# Shaping an antibody against a Sphingomonas endonuclease domain-containing protein

The target is an endonuclease domain-containing protein from Sphingomonas, or possibly one domain of it. The binding site is a mostly helical surface with adjoining loops, formed by stretches near both ends of the sequence.

Target sequence: MSLPERLLWQALRSRPGGLKFRRQHPIGHYVLDFHCPSAKLAIEVDGESHRMGDRSSRDESRDRWLAEQGLRVSRIGAADVFSDLEAVVTQVINFAKI

The binder is an antibody Fv, made of heavy and light variable domains.

Starting design: VH: EVQLQQSGAELVKPGASVKLSCTASGFSITDYFMHWVKQRPEQGLEWIGRIFAAFGLTKYDPKFQGKATITADTSSNTAYLQLSSLTSEDTAVYYCARSLVDWYWGQGTTLTVSS VL: DIVLTQSQKFMSTSVGDRVSVTCKASQNINNVLAWYQQKPGQSPKALIYSASIRQSGVPDRFTGSGSGTDFTLTISNVQSEDLAEYFCQQTKGSPLTFGGGTKLEIK

All structures and binding outcomes here are predictions, with no laboratory measurements behind them. Antibody residues carry H: or L: for the heavy or light chain and are numbered sequentially along each; residues without a prefix belong to the target. Each round makes one swap in the template, the best design so far.

## 1. H:Asp31→Trp

Could H:Asp31→Trp weaken the interaction with the target?

Yes, it is predicted to weaken it greatly. In CDR-H1, the aspartate hydrogen-bonds to Gln10 and forms a salt bridge with Arg13. With tryptophan, no reliable bound arrangement emerges. A bulky, neutral ring probably suits these polar neighbours less well than a compact carboxylate. The starting design remains the template.

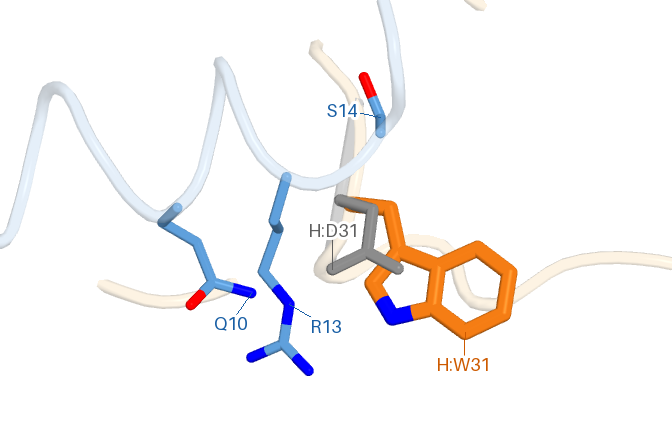
H:Asp31→Trp is shown with the old side chain in gray, the new one in orange, and target residues Gln10, Arg13 and Ser14 in blue. These views use one predicted model apiece and draw its polar contacts as dashes; a bond that most other predictions lack is treated as absent in the text.

## 2. H:Phe33→Trp

Does H:Phe33→Trp make this a better or a worse binder?

A far worse one, by prediction. This CDR-H1 phenylalanine rests against Leu85 and Glu86, whereas the variant cannot be placed on the target with confidence. Tryptophan is still aromatic, so its larger size may be the difficulty. The phenylalanine stays.

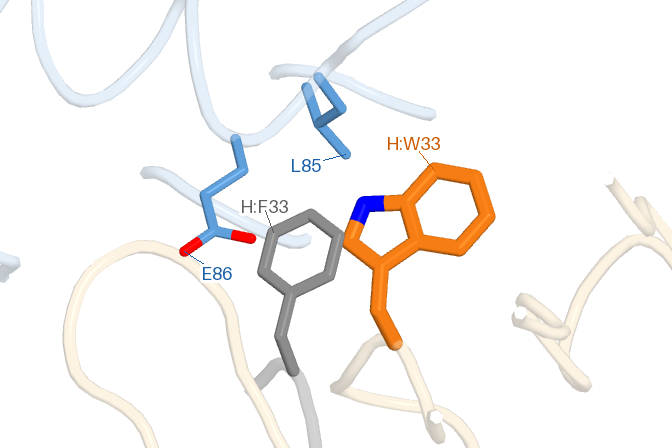
H:Phe33→Trp is shown beside Leu85 and Glu86.

## 3. H:Phe52→Asp

After H:Phe52→Asp, does binding to the target go down?

Yes, computed binding falls sharply. The CDR-H2 ring lies against Gln10, Ala11 and Leu85, spanning both stretches of the site. The variant's binding geometry is uncertain, but a short, charged side chain seems a poor cover for this largely nonpolar patch. The swap is dropped.

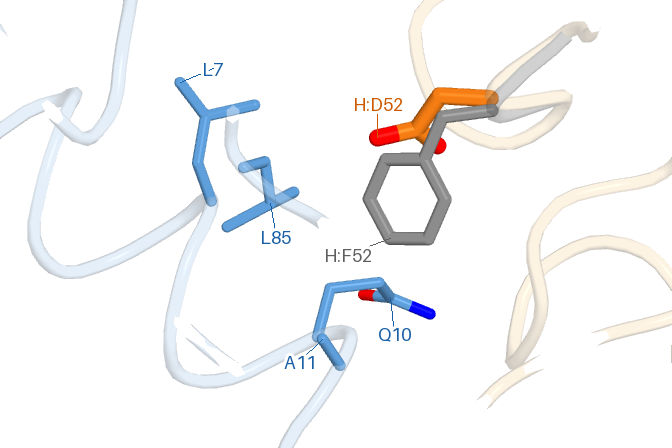
H:Phe52→Asp is overlaid on the template's pose, with Leu7, Gln10, Ala11 and Leu85.

## 4. L:Tyr49→Met

Which way does affinity move with L:Tyr49→Met?

Predicted affinity stays about where it is. This framework tyrosine hydrogen-bonds to Lys97, while methionine makes no lasting contact with the target. The bond apparently contributes little, perhaps because water can satisfy the lysine equally well. The template keeps its tyrosine.

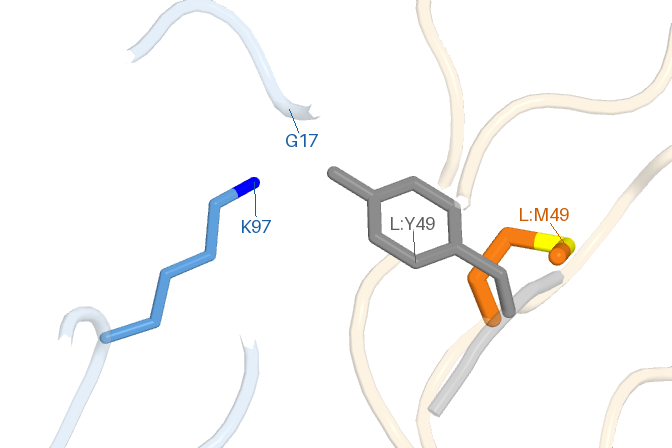
L:Tyr49→Met is shown with Gly17 and Lys97.

## 5. H:Arg50→Leu

Is the antibody a worse binder than the template after H:Arg50→Leu?

Yes, it is expected to bind worse. From CDR-H2, the arginine forms salt bridges with Asp84 and Glu86. The leucine variant has no dependable docked structure, and the loss plausibly comes from taking a positive partner away from this acidic patch. Arginine is retained.

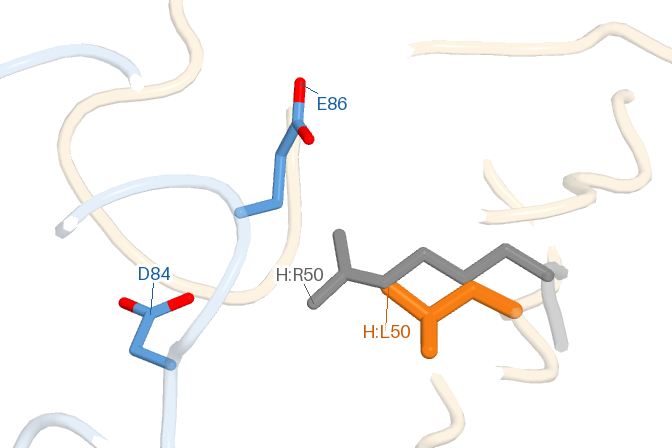
H:Arg50→Leu is shown beside Asp84 and Glu86.

## 6. H:Asp31→Gln

What is the net effect on binding of H:Asp31→Gln?

A large predicted loss. Glutamine could in principle hydrogen-bond to Gln10 as aspartate does, but it is longer and offers Arg13 no charge, and the variant's placement is unresolved. Together with round 1, this suggests that aspartate's short reach, its charge or both matter. The template is unchanged.

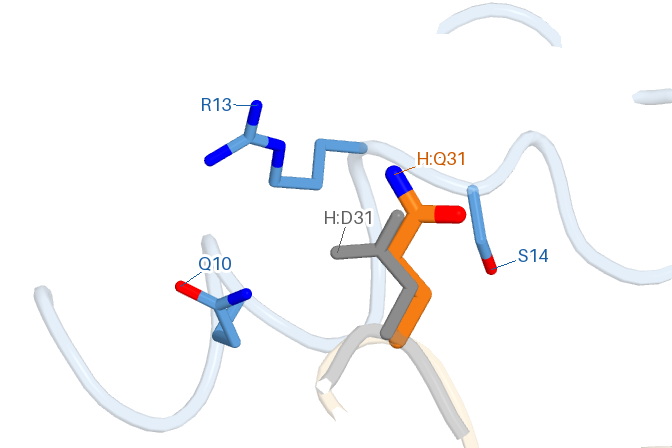
H:Asp31→Gln is overlaid on the template's pose, with Gln10, Arg13 and Ser14.

## 7. L:Thr91→Gln

Could L:Thr91→Gln weaken the interaction?

That is unlikely; it is predicted to strengthen it greatly. The CDR-L3 threonine has no stable target contact, and glutamine only grazes Thr90. Elsewhere, H:Lys59 now packs against Asp84, and L:Ser94 gains a hydrogen bond to the same residue.

The faint direct contact hardly explains so large a gain. The longer side chain may instead adjust how the antibody sits around Asp84. This variant becomes the template.

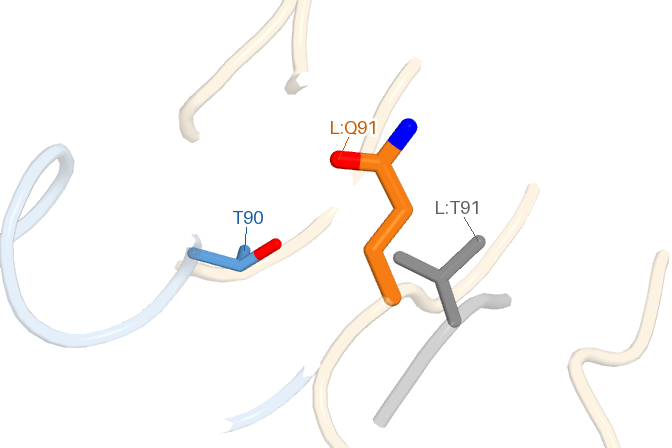
L:Thr91→Gln is shown beside Thr90.

## 8. H:Leu57→Val

Does H:Leu57→Val give a better or a worse binder?

A much worse one, as modelled. This CDR-H2 leucine just brushes Leu7. Valine loses that touch, and the bond from L:Ser94 to Asp84 also disappears. Leucine's particular shape may help seat the antibody more than its slight contact suggests. It stays in the template.

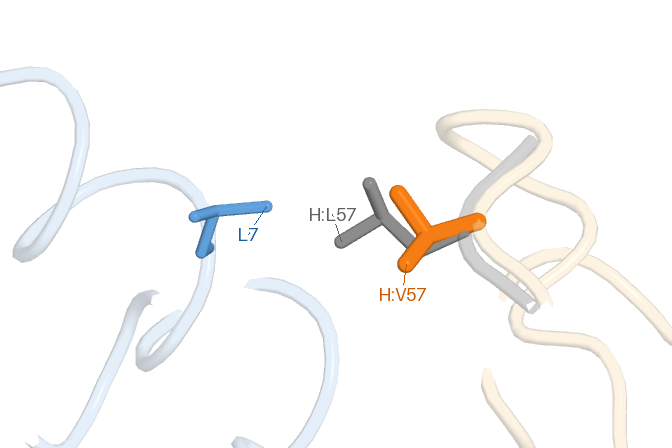
H:Leu57→Val is shown beside Leu7.

## 9. H:Ser99→Met

Does binding drop after H:Ser99→Met?

Yes, a steep drop is predicted. The CDR-H3 serine hydrogen-bonds to Glu86, and the methionine variant yields no trustworthy complex. Methionine needs more room and has no hydroxyl to offer the carboxylate, either of which could account for the result. The swap is set aside.

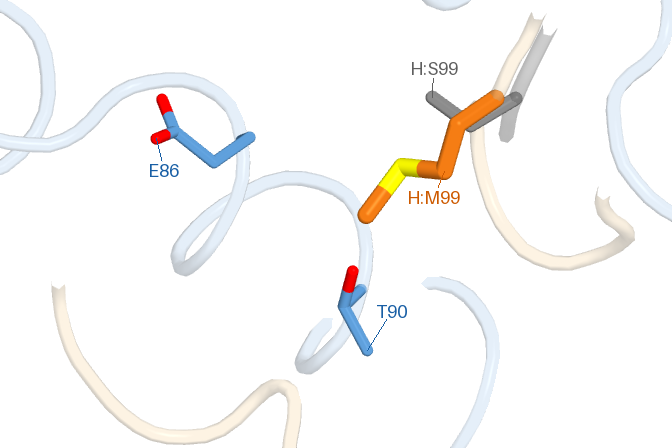
H:Ser99→Met is shown with Glu86 and Thr90.

## 10. H:Leu57→Trp

In which direction does H:Leu57→Trp move affinity?

Far downward, according to the prediction. Leucine lightly touches Leu7; with tryptophan, it is unclear how the antibody would sit at all. Since both a smaller and a larger hydrophobic residue fare badly, the position seems to depend on fit. Leucine is kept.

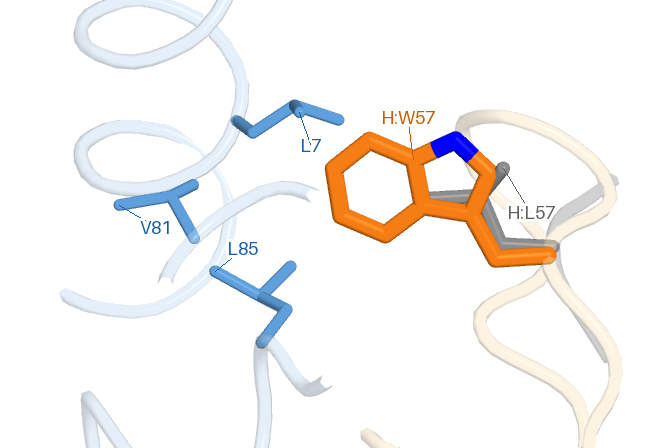
H:Leu57→Trp is overlaid on the template's pose, with Leu7, Val81 and Leu85.

## 11. H:Phe52→Leu

Does the H:Phe52→Leu variant bind worse than the template?

Yes, its computed binding is far worse. Phenylalanine's packing on Gln10, Ala11 and Leu85 gives way to an uncertain interface. Leucine is nonpolar yet fares badly, as aspartate does, which suggests that this patch needs the broad, flat ring. The ring stays.

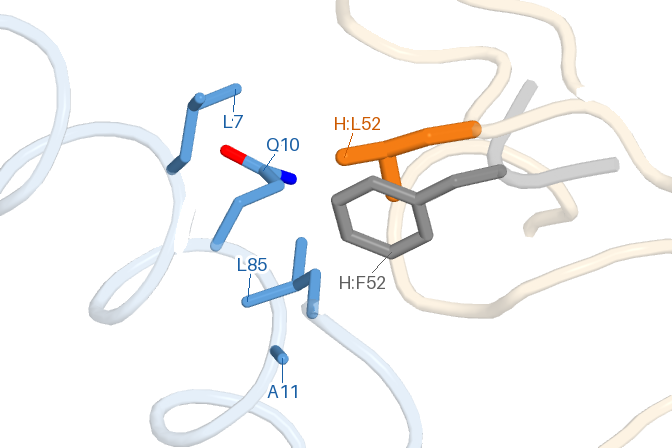
H:Phe52→Leu is shown with Leu7, Gln10, Ala11 and Leu85.

## 12. L:Asn30→Arg

What does L:Asn30→Arg do to binding overall?

Essentially no net effect is predicted. The CDR-L1 asparagine makes no persistent target contact. Arginine just reaches the target's Gln91, while H:Leu100 loses its packing against Ala11. The position appears peripheral enough to accept a long, charged side chain without profiting from it. The template keeps asparagine.

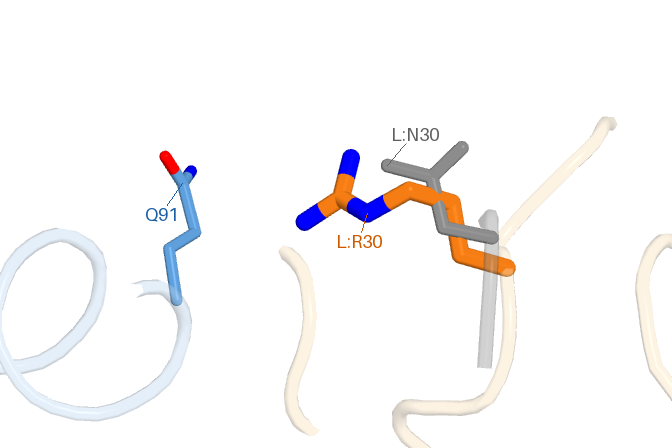
L:Asn30→Arg is shown beside the target's Gln91.

## 13. H:Phe55→Asp

Might H:Phe55→Asp weaken the hold on the target?

Yes, it is expected to weaken it severely. This CDR-H2 ring lies along Arg6, Leu7 and Gln10, and no convincing bound structure is found without it. Although aspartate could in principle pair with Arg6, it probably cannot replace the ring's packing surface. The swap is not kept.

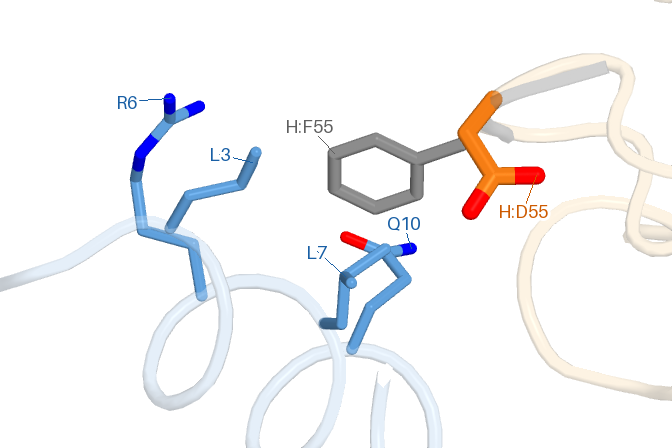
H:Phe55→Asp is overlaid on the template's pose, with Leu3, Arg6, Leu7 and Gln10.

## 14. L:Gln91→Asn

Is the binder better or worse with L:Gln91→Asn?

Worse, by prediction. Asparagine turns glutamine's faint touch on Thr90 into a hydrogen bond, and H:Leu57 settles against Leu7. However, Asp84 loses both the H:Lys59 packing and the L:Ser94 hydrogen bond.

Threonine and asparagine are both shorter than glutamine, and both designs lack these Asp84 contacts, so length may matter more here than a direct bond. Glutamine carries forward.

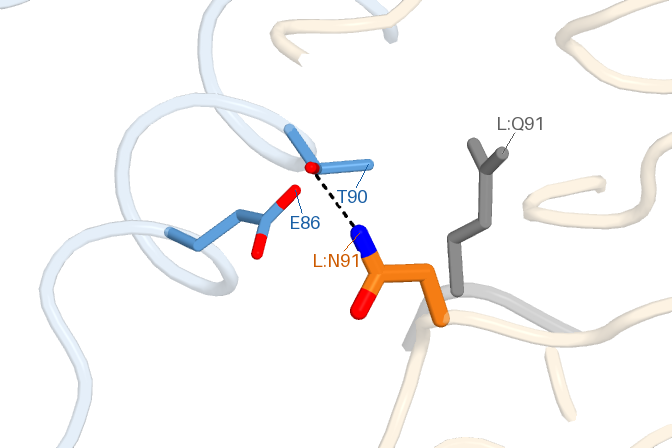
L:Gln91→Asn is shown with Glu86 and Thr90.

## 15. H:Ser99→Asn

After H:Ser99→Asn, does binding decline?

Yes, modelled binding declines greatly. Serine's hydrogen bond to Glu86 goes, and asparagine finds no steady partner on the target. Also lost are the H:His35 hydrogen bond to Glu86, the H:Arg50 salt bridge to Asp84 and the H:Tyr32 packing on Ser14.

New contacts do not compensate: H:Asp31 meets Ser14, L:Val32 meets Thr90, and H:Lys59 forms a salt bridge with Asp84. Even a modestly larger polar residue seems to upset the network around Glu86. Serine remains.

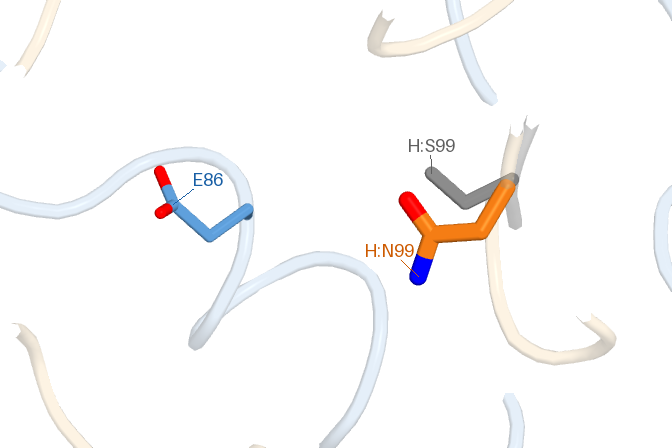
H:Ser99→Asn is shown beside Glu86.

## 16. L:Val32→Asn

Which way does affinity shift with L:Val32→Asn?

Upward, in the prediction. The CDR-L1 valine rests against Asn94; asparagine preserves that packing and adds a hydrogen bond, plausibly because one amide complements another. Meanwhile, H:Leu100 gains packing on Ile93, L:Asn31 bonds to the backbone of Asn94, and the L:Ser94 backbone bonds to Asp84.

The salt bridge from H:Asp31 to Arg13 is lost, so that bridge alone may not explain the aspartate's importance. This variant becomes the template.

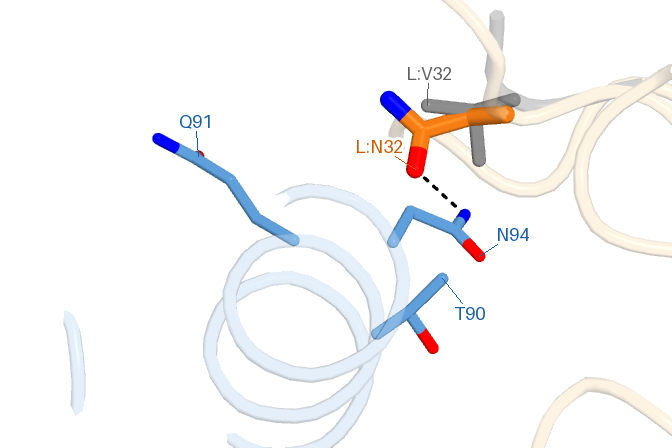
L:Val32→Asn is shown with the target's Thr90, Gln91 and Asn94.

## 17. H:Ser99→Leu

Does H:Ser99→Leu leave a worse binder than the template?

Yes, it is predicted to bind far worse. Leucine's side chain cannot reproduce serine's hydrogen bond to Glu86, and the variant has no well-defined position on the target. As with methionine and asparagine, the likely lesson is that this spot needs a small hydroxyl-bearing residue. The template stands.

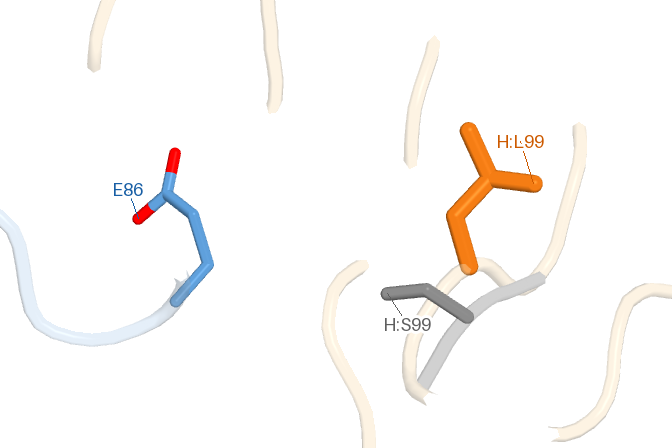
H:Ser99→Leu is shown beside Glu86.

## 18. H:Asp102→Glu

What is the net effect of making H:Asp102→Glu in the template?

Computed binding is about the same. Either CDR-H3 residue only skims Gly17. The charge is conserved, and the extra methylene apparently finds nothing new to engage. Aspartate is retained.

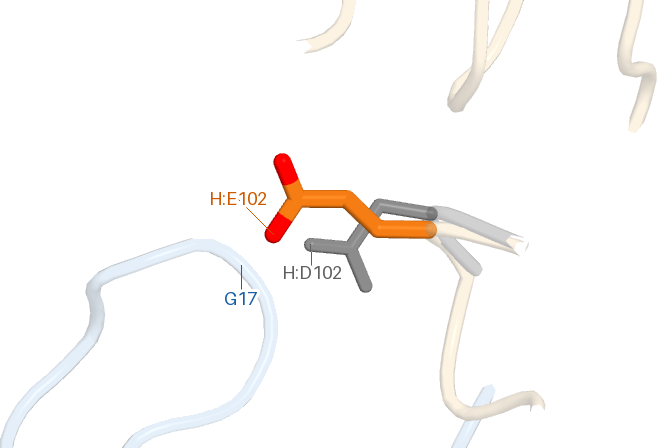
H:Asp102→Glu is shown beside Gly17.

## The final design and what the target wants

The best design is the one from round 16. It carries L:Thr91→Gln/L:Val32→Asn with an unchanged heavy chain, and is predicted to bind far better than the start, through a confidently modelled interface.

Final design: VH: EVQLQQSGAELVKPGASVKLSCTASGFSITDYFMHWVKQRPEQGLEWIGRIFAAFGLTKYDPKFQGKATITADTSSNTAYLQLSSLTSEDTAVYYCARSLVDWYWGQGTTLTVSS VL: DIVLTQSQKFMSTSVGDRVSVTCKASQNINNNLAWYQQKPGQSPKALIYSASIRQSGVPDRFTGSGSGTDFTLTISNVQSEDLAEYFCQQQKGSPLTFGGGTKLEIK

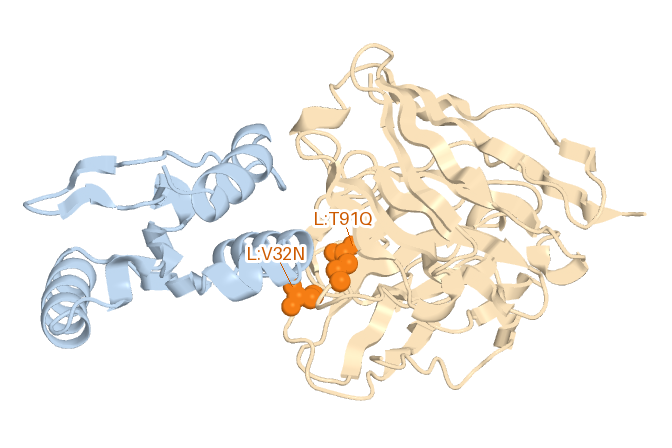
The final complex shows the target in pale blue and the binder in pale orange, with the side chains from L:Thr91→Gln/L:Val32→Asn as orange spheres.

The predictions favor a closely fitted hydrophobic surface on the heavy chain. H:Phe33, H:Phe52 and H:Phe55 cover the region around Leu7, Gln10, Ala11 and Leu85, with H:Leu57 alongside. H:Leu100 and H:Val101 extend the packing toward Ile93, though neither is tested by a swap.

Among polar residues, they favor a positive H:Arg50 facing Asp84 and Glu86, the small hydroxyl of H:Ser99 at Glu86, and a short, acidic H:Asp31 beside Gln10. The predicted gains come from light-chain amides: L:Asn32 bonds directly to Asn94, while the longer L:Gln91 appears to support contacts with Asp84 indirectly.

They argue against enlarging H:Phe33 or H:Ser99, resizing H:Leu57, removing the ring of H:Phe52 or H:Phe55, and neutralizing H:Asp31 or H:Arg50. L:Asn30, L:Tyr49 and H:Asp102 tolerate the swaps tried, with no predicted benefit.